Binding the edge of a sheet in an acyl-CoA thioester hydrolase

An exposed β-strand offers backbone hydrogen bonds to a partner, but water already satisfies those groups, so a binder must also suit the side chains on both faces. In this target, an acyl-CoA thioester hydrolase from Actinomycetes, one face of the strand carried charged side chains and the other valines and tyrosines. Every structure and binding effect described here was predicted by computation, not measured.

Target sequence: MDGETAYVPAGFSQELVVQWSDTDAAGHHHHTAIARFAEATEAAWMRALALPDYFGRAPRVRYEVDYLDRLFFGQSVRVTLRITHVGTSSLHFAFEVWALDDQGDPTVRAAAGKYVTVHASDATSSASPWPPLWRERLTAAADAPR

Starting minibinder, 90 residues: MEERLLRLLREAAEKGERMLRAGHSTIAAFMIHDPESNRNHLVFVLFSQAPRGYRVEVRVDGRLVLDVITSDVRAVVREMKERVLEEIRR

A model of the two together, with the target as the first chain:
Amino acid sequence: MDGETAYVPAGFSQELVVQWSDTDAAGHHHHTAIARFAEATEAAWMRALALPDYFGRAPRVRYEVDYLDRLFFGQSVRVTLRITHVGTSSLHFAFEVWALDDQGDPTVRAAAGKYVTVHASDATSSASPWPPLWRERLTAAADAPR
Amino acid sequence: MEERLLRLLREAAEKGERMLRAGHSTIAAFMIHDPESNRNHLVFVLFSQAPRGYRVEVRVDGRLVLDVITSDVRAVVREMKERVLEEIRR
């Protein structure tokens, strides 16, 4: 009867499984697992937006993650990702990682974070404006119903 | 560079303390640009629980530059800055 544990909708989500390489010897996740989940979900979202070249041109320049509960090898999680701001040359994301039960329902929020990417037209560039088509699609994705 | 680095490290430590007092751990990572070398560096700070206080780990481009136990993570900010700058300027 706890509505506060309900899954919070976001602009894009996917389900992943905690891999052995995501865990330490005690069987709970490494901090790097959460970054992997966010990265994989961002990549999947950009592919769905038909922006496959985004990932190589949008380095992450700021990243914060709060680890709220443990995850274990083999556990299913749902990663939710949303764009909270589309800047001229930056994107701001918020994400959550929820553990799922055997029925696929979210049970506990294991991690929450936010990060910023910037458009870099090549590896040595300063931030530059998003290409117009990219900005159009990213803005539409940010405005999508939650 | 140094002013931005200090500001970001202070912000990270303020949030780090809040999360640590709540029994959690947290990561802050950010890019810092060095105008002298024209290179960007990734600064990564992990705040975690330890048996006798809080652990602060700082990495620059993956290389560990600070690993200490403290009761006050905000008190470590200047040392974090010094170790990050030392590594960037190697």

The binder's first strand ran antiparallel to the target's, with Ser25, Ile27, Ala29 and Met31 making backbone hydrogen bonds to target Tyr67, Val65, Tyr63 and Val61, respectively. Its first helix met the charged face, pairing Glu11 with target Arg62 and Lys15 with target Glu64 and Asp66. Each candidate was made from and compared with the reference, the best design up to that point. All replacements were in the binder.

M19Q, in the first helix, scored below the reference. Methionine had rested against target Asp66, but the glutamine candidate could not be placed reliably on the target, leaving no contacts to explain the loss. Met19 stayed.

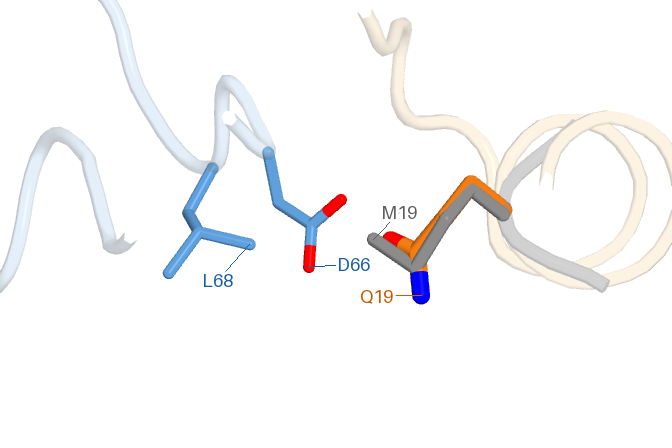
M19Q near target Asp66 and Leu68, with the old side chain in gray, the new one in orange and target residues in blue. Here and below, any dashes link polar atoms that lie close in one sampled model; a bond that most other predictions lack is treated as absent in the text.

T26K, in the first strand, left predicted binding about level. Threonine had hydrogen-bonded to target Asp66 and the Val65 backbone, whereas lysine lay along Glu64 and formed salt bridges with both acids. Meanwhile, binder Lys15 lost its bridge to Asp66 and sat near target Lys114, a like charge. The new attractions may have been offset by these costs, and Thr26 was retained.

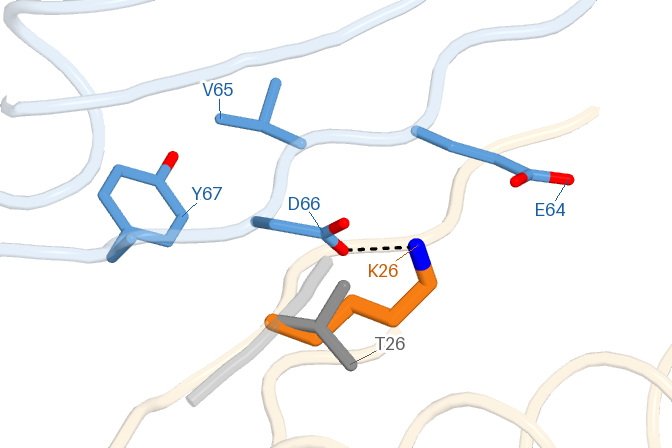
T26K with target Glu64, Val65, Asp66 and Tyr67.

L42W, in the second strand, brought a predicted gain. Leucine had made no lasting contact with the target, while tryptophan lay against Arg60, Val61, Arg62 and Tyr63. Its broad indole ring probably covered surface that leucine could not reach. Although binder Phe44 lost contact with target His31, this candidate became the reference.

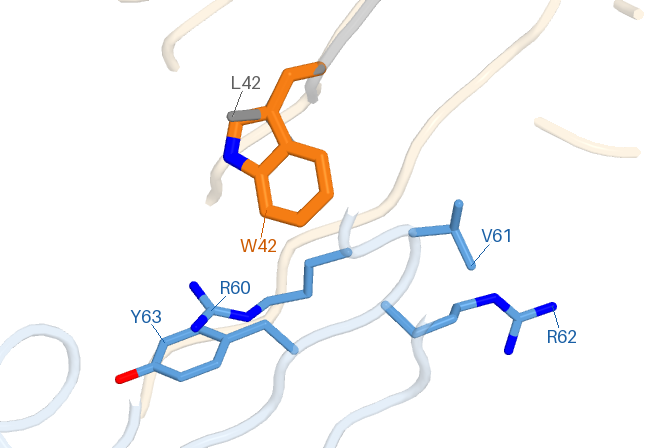
L42W with target Arg60, Val61, Arg62 and Tyr63.

With L46I, also in the second strand, the candidate was expected to be a weaker binder and was set aside. Neither side chain touched the target consistently in this comparison, so the contacts gave no explanation. Isoleucine branches closer to the backbone and may have fitted its surroundings less well.

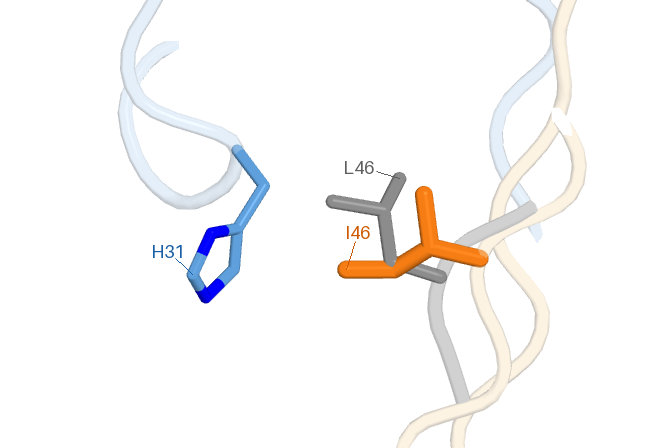
L46I with target His31.

A28V, in the first strand, scored above the reference and was carried forward. Alanine had only grazed target Tyr63 and Glu64. Valine settled against Glu64, and binder Phe44 regained its contact with target His31. Even a charged residue offers methylene groups to pack against, and valine's preference for β-strands may also have steadied the pairing.

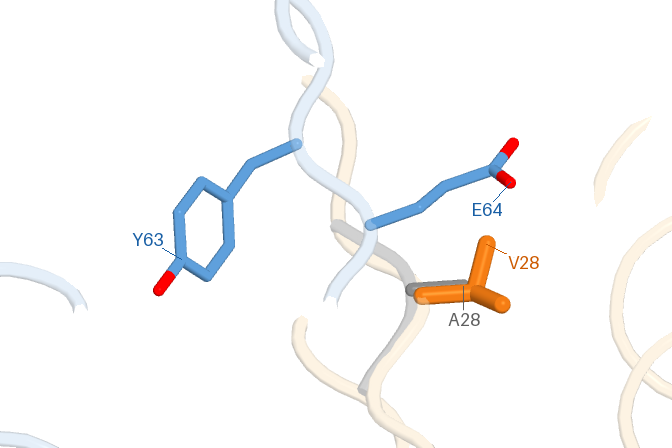
A28V with target Tyr63 and Glu64.

At the neighboring position, A29S gave a predicted loss. Serine kept alanine's backbone pairing with target Tyr63 and added a hydrogen bond to that residue's backbone. A hydroxyl must shed water to enter an interface, and the new bond perhaps failed to repay that cost. Ala29 remained.

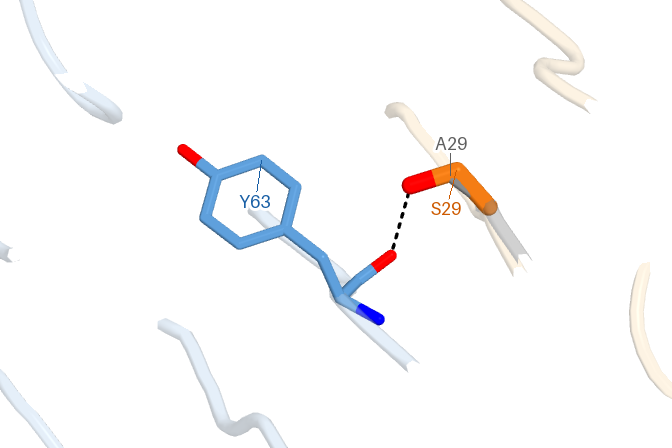
A29S with target Tyr63.

F30Y and F44Y, in the first and second strands, together scored about even with the reference. Tyr30 leaned on target Arg62 as phenylalanine had, while Tyr44 lacked its predecessor's contact with target His31. Neither added hydroxyl found a steady partner on the target, and the pair was not adopted.

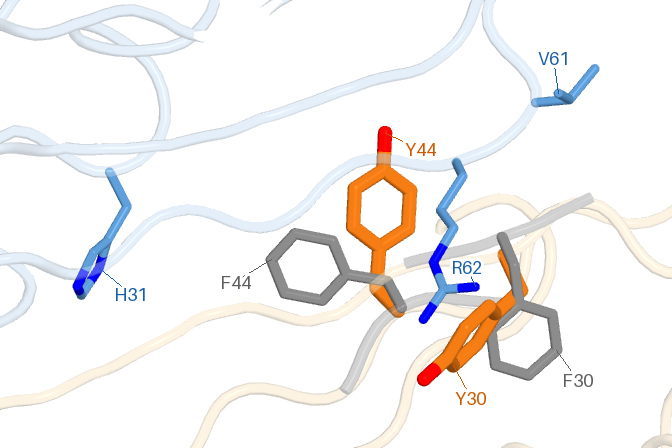
F30Y and F44Y with target His31, Val61 and Arg62.

I27F, in the first strand, produced a large predicted loss. Like isoleucine, phenylalanine touched target His31, Tyr63 and Tyr67 and paired with the Val65 backbone, but binder Trp42 lost contact with Tyr63. So small a change hardly explained the size of the loss, though a rigid ring may have crowded the target's aromatic side chains. The replacement was discarded.

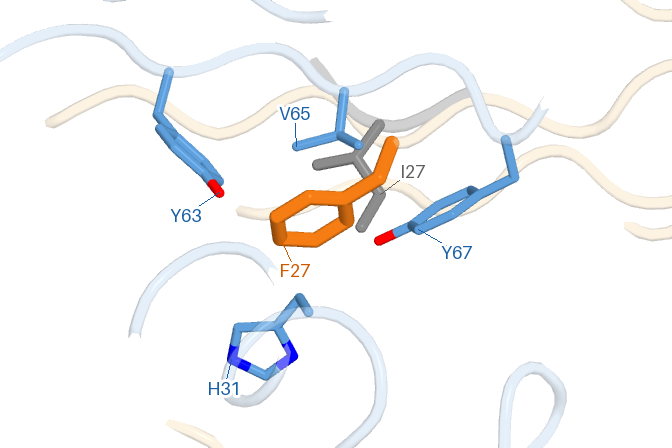
I27F with target His31, Tyr63, Val65 and Tyr67.

The candidate carrying W42D scored below the reference. Tryptophan's contacts along target Arg60 to Tyr63 disappeared, and aspartate made no steady ones, despite the arginines in that stretch. Taken with the leucine result, this suggested that the position needed reach and surface area, which a short acid could not supply. Trp42 was kept.

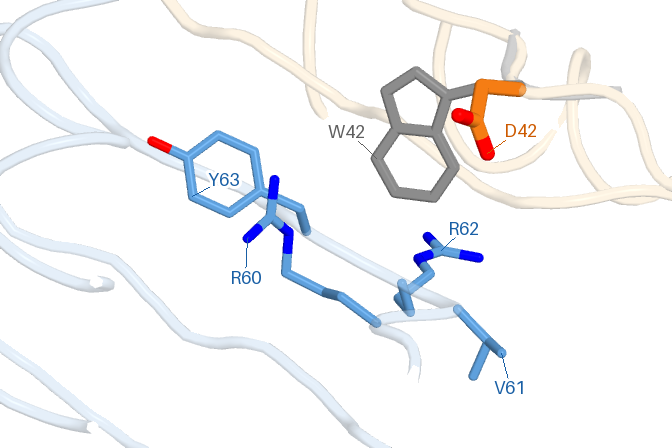
W42D with target Arg60, Val61, Arg62 and Tyr63.

M19V in the first helix and I27E in the first strand together yielded a predicted gain. Val19 only brushed target Asp66, where methionine had packed, and binder Thr26 now rested against that acid. Glu27 kept the backbone pairing with target Val65 but exchanged isoleucine's packing for a hydrogen bond to Tyr67. Binder Trp42 and Phe44 lost their contacts with target Tyr63 and His31, respectively. A polar partner may have suited the tyrosine, but neither replacement was tried alone, so neither could be given the credit. Both entered the reference.

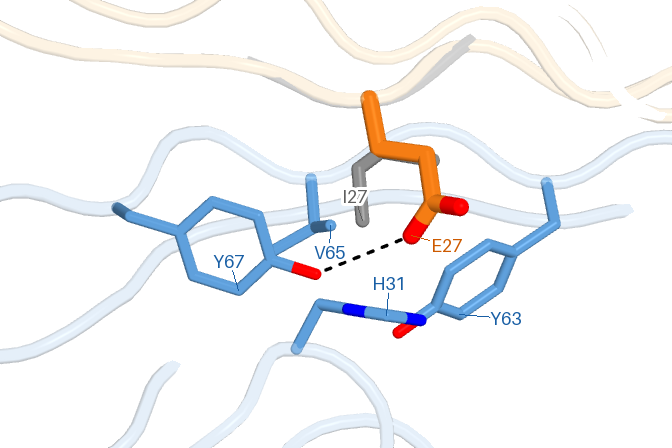
I27E with target His31, Tyr63, Val65 and Tyr67.

T26H was expected to make a weaker binder. Histidine preserved threonine's hydrogen bonds to target Val65 and Asp66 but packed against Glu64 instead of Asp66, and binder Lys15 lost its salt bridge to Asp66. That bridge may have mattered here because histidine, unlike the earlier lysine, supplied none of its own. Threonine stayed.

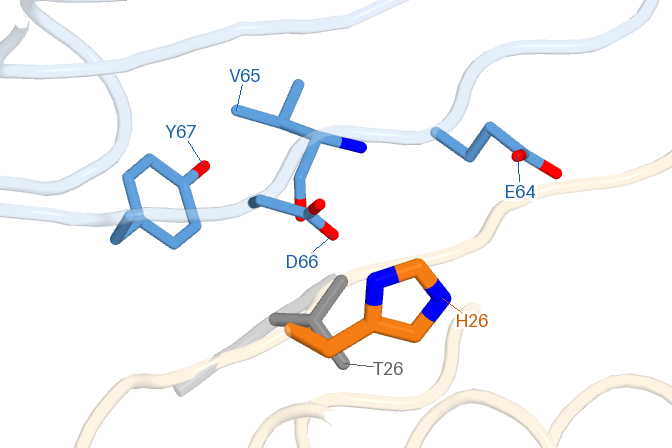
T26H with target Glu64, Val65, Asp66 and Tyr67.

A candidate combining F30W and F44A scored above the reference and replaced it. By then Phe30 only skimmed target Val61 and Arg62, whereas Trp30 lay against Arg62, whose flat, positive end group suits an aromatic partner. Position 44 had no steady target contact before or after. Elsewhere, binder Ser25 gained packing with target Tyr67, and Trp42 recovered its contact with Tyr63. The larger ring may have helped, or the alanine may have made room, but their shares could not be separated.

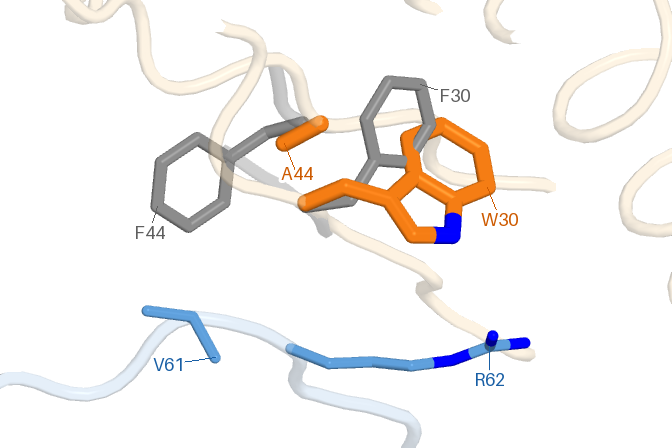
F30W and F44A with target Val61 and Arg62.

K15H in the first helix, together with W30Y, made little predicted difference. Histidine replaced lysine's salt bridges to target Glu64 and Asp66 with hydrogen bonds and leaned on Glu64, which binder Val28 no longer did. Tyr30 maintained the contact with target Arg62. Both residues seemed able to do similar work to their predecessors, although opposing effects could have cancelled. The reference kept Lys15 and Trp30.

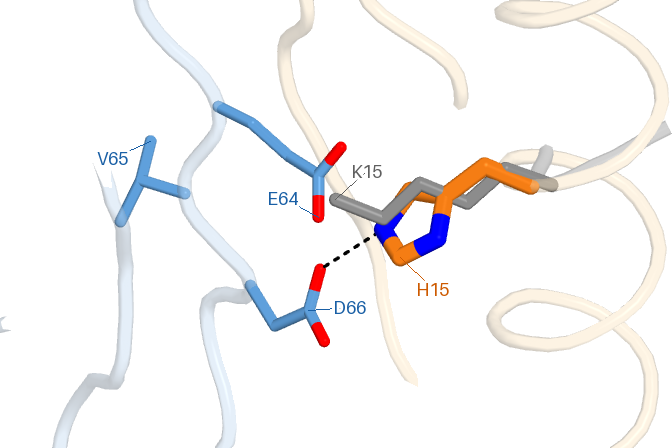
K15H with target Glu64, Val65 and Asp66.

S25M and M31T, at opposite ends of the first strand, scored on a par with the reference and were not carried forward. Met25 kept serine's backbone bond and packing with target Tyr67 and also reached His31. Thr31, like methionine, paired with and touched target Val61. The unchanged backbone bonds may explain the tolerance.

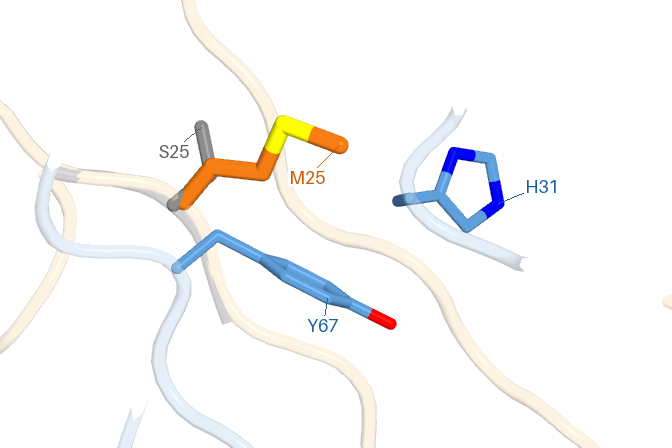
S25M with target His31 and Tyr67.

For T26Y, the prediction was essentially unchanged. Tyrosine gave up threonine's contacts with target Val65 and Asp66, and instead hydrogen-bonded to Glu64 and lay against it. The exchange appeared roughly even, and binder Lys15 kept its salt bridges. Thr26 remained in the reference.

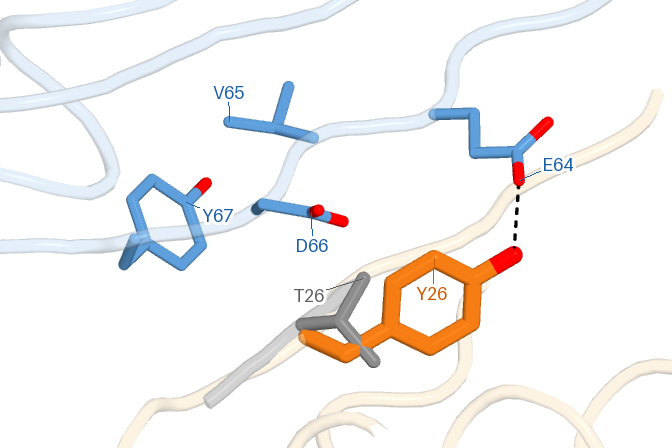
T26Y with target Glu64, Val65, Asp66 and Tyr67.

E27K reversed a charge in the first strand and scored about the same as the reference. Lysine lost glutamate's hydrogen bond to target Tyr67 but still rested on that ring and paired with the Val65 backbone. Neither the negative charge nor the side-chain bond therefore seemed essential, and a flexible chain beside the tyrosine may have been enough. Glu27 was retained.

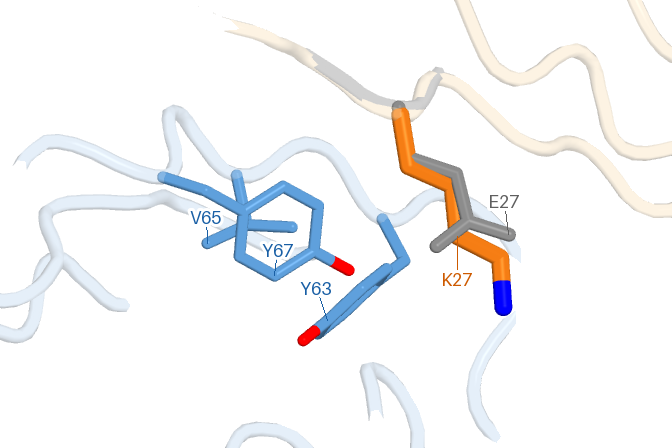
E27K with target Tyr63, Val65 and Tyr67.

The best design overall carried M19V, I27E, A28V, F30W, L42W and F44A. It was expected to be a far stronger binder than the start, and its interface was modelled with confidence.

Final sequence: MEERLLRLLREAAEKGERVLRAGHSTEVAWMIHDPESNRNHWVAVLFSQAPRGYRVEVRVDGRLVLDVITSDVRAVVREMKERVLEEIRR

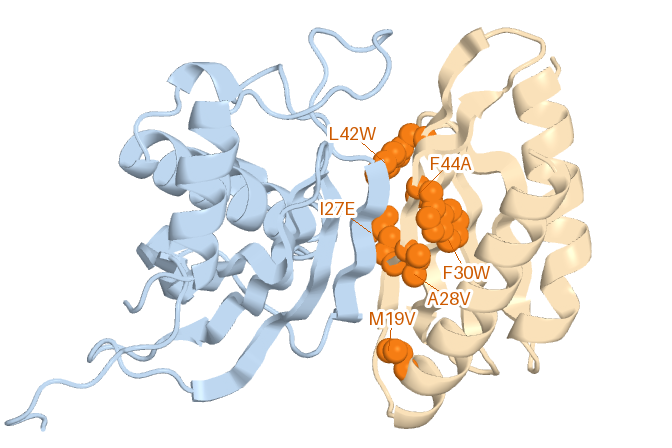
The final complex, with the target in pale blue, the binder in pale orange and side chains that differ from the start as orange spheres.

For this target, the predictions favored a binder strand paired through its backbone at positions 25, 27, 29 and 31, supported by large aromatic side chains. Tryptophan at 42, covering target Arg60 to Tyr63, had the clearest support, while tryptophan at 30, against Arg62, was favored in combination with alanine at 44. On the acidic patch of target Glu64 and Asp66, they favored valine at 28 and hydrogen-bond donors at 15 and 26, such as lysine and threonine. Position 27, beside target Tyr67, accepted a flexible side chain of either charge, at least with valine at 19. Leucine was preferred at 46 and touched target His31 and Tyr67 in the final model. The predictions argued against glutamine at 19, histidine at 26, serine in place of alanine at 29, aspartate at 42, isoleucine at 46 and, most strongly, phenylalanine at 27.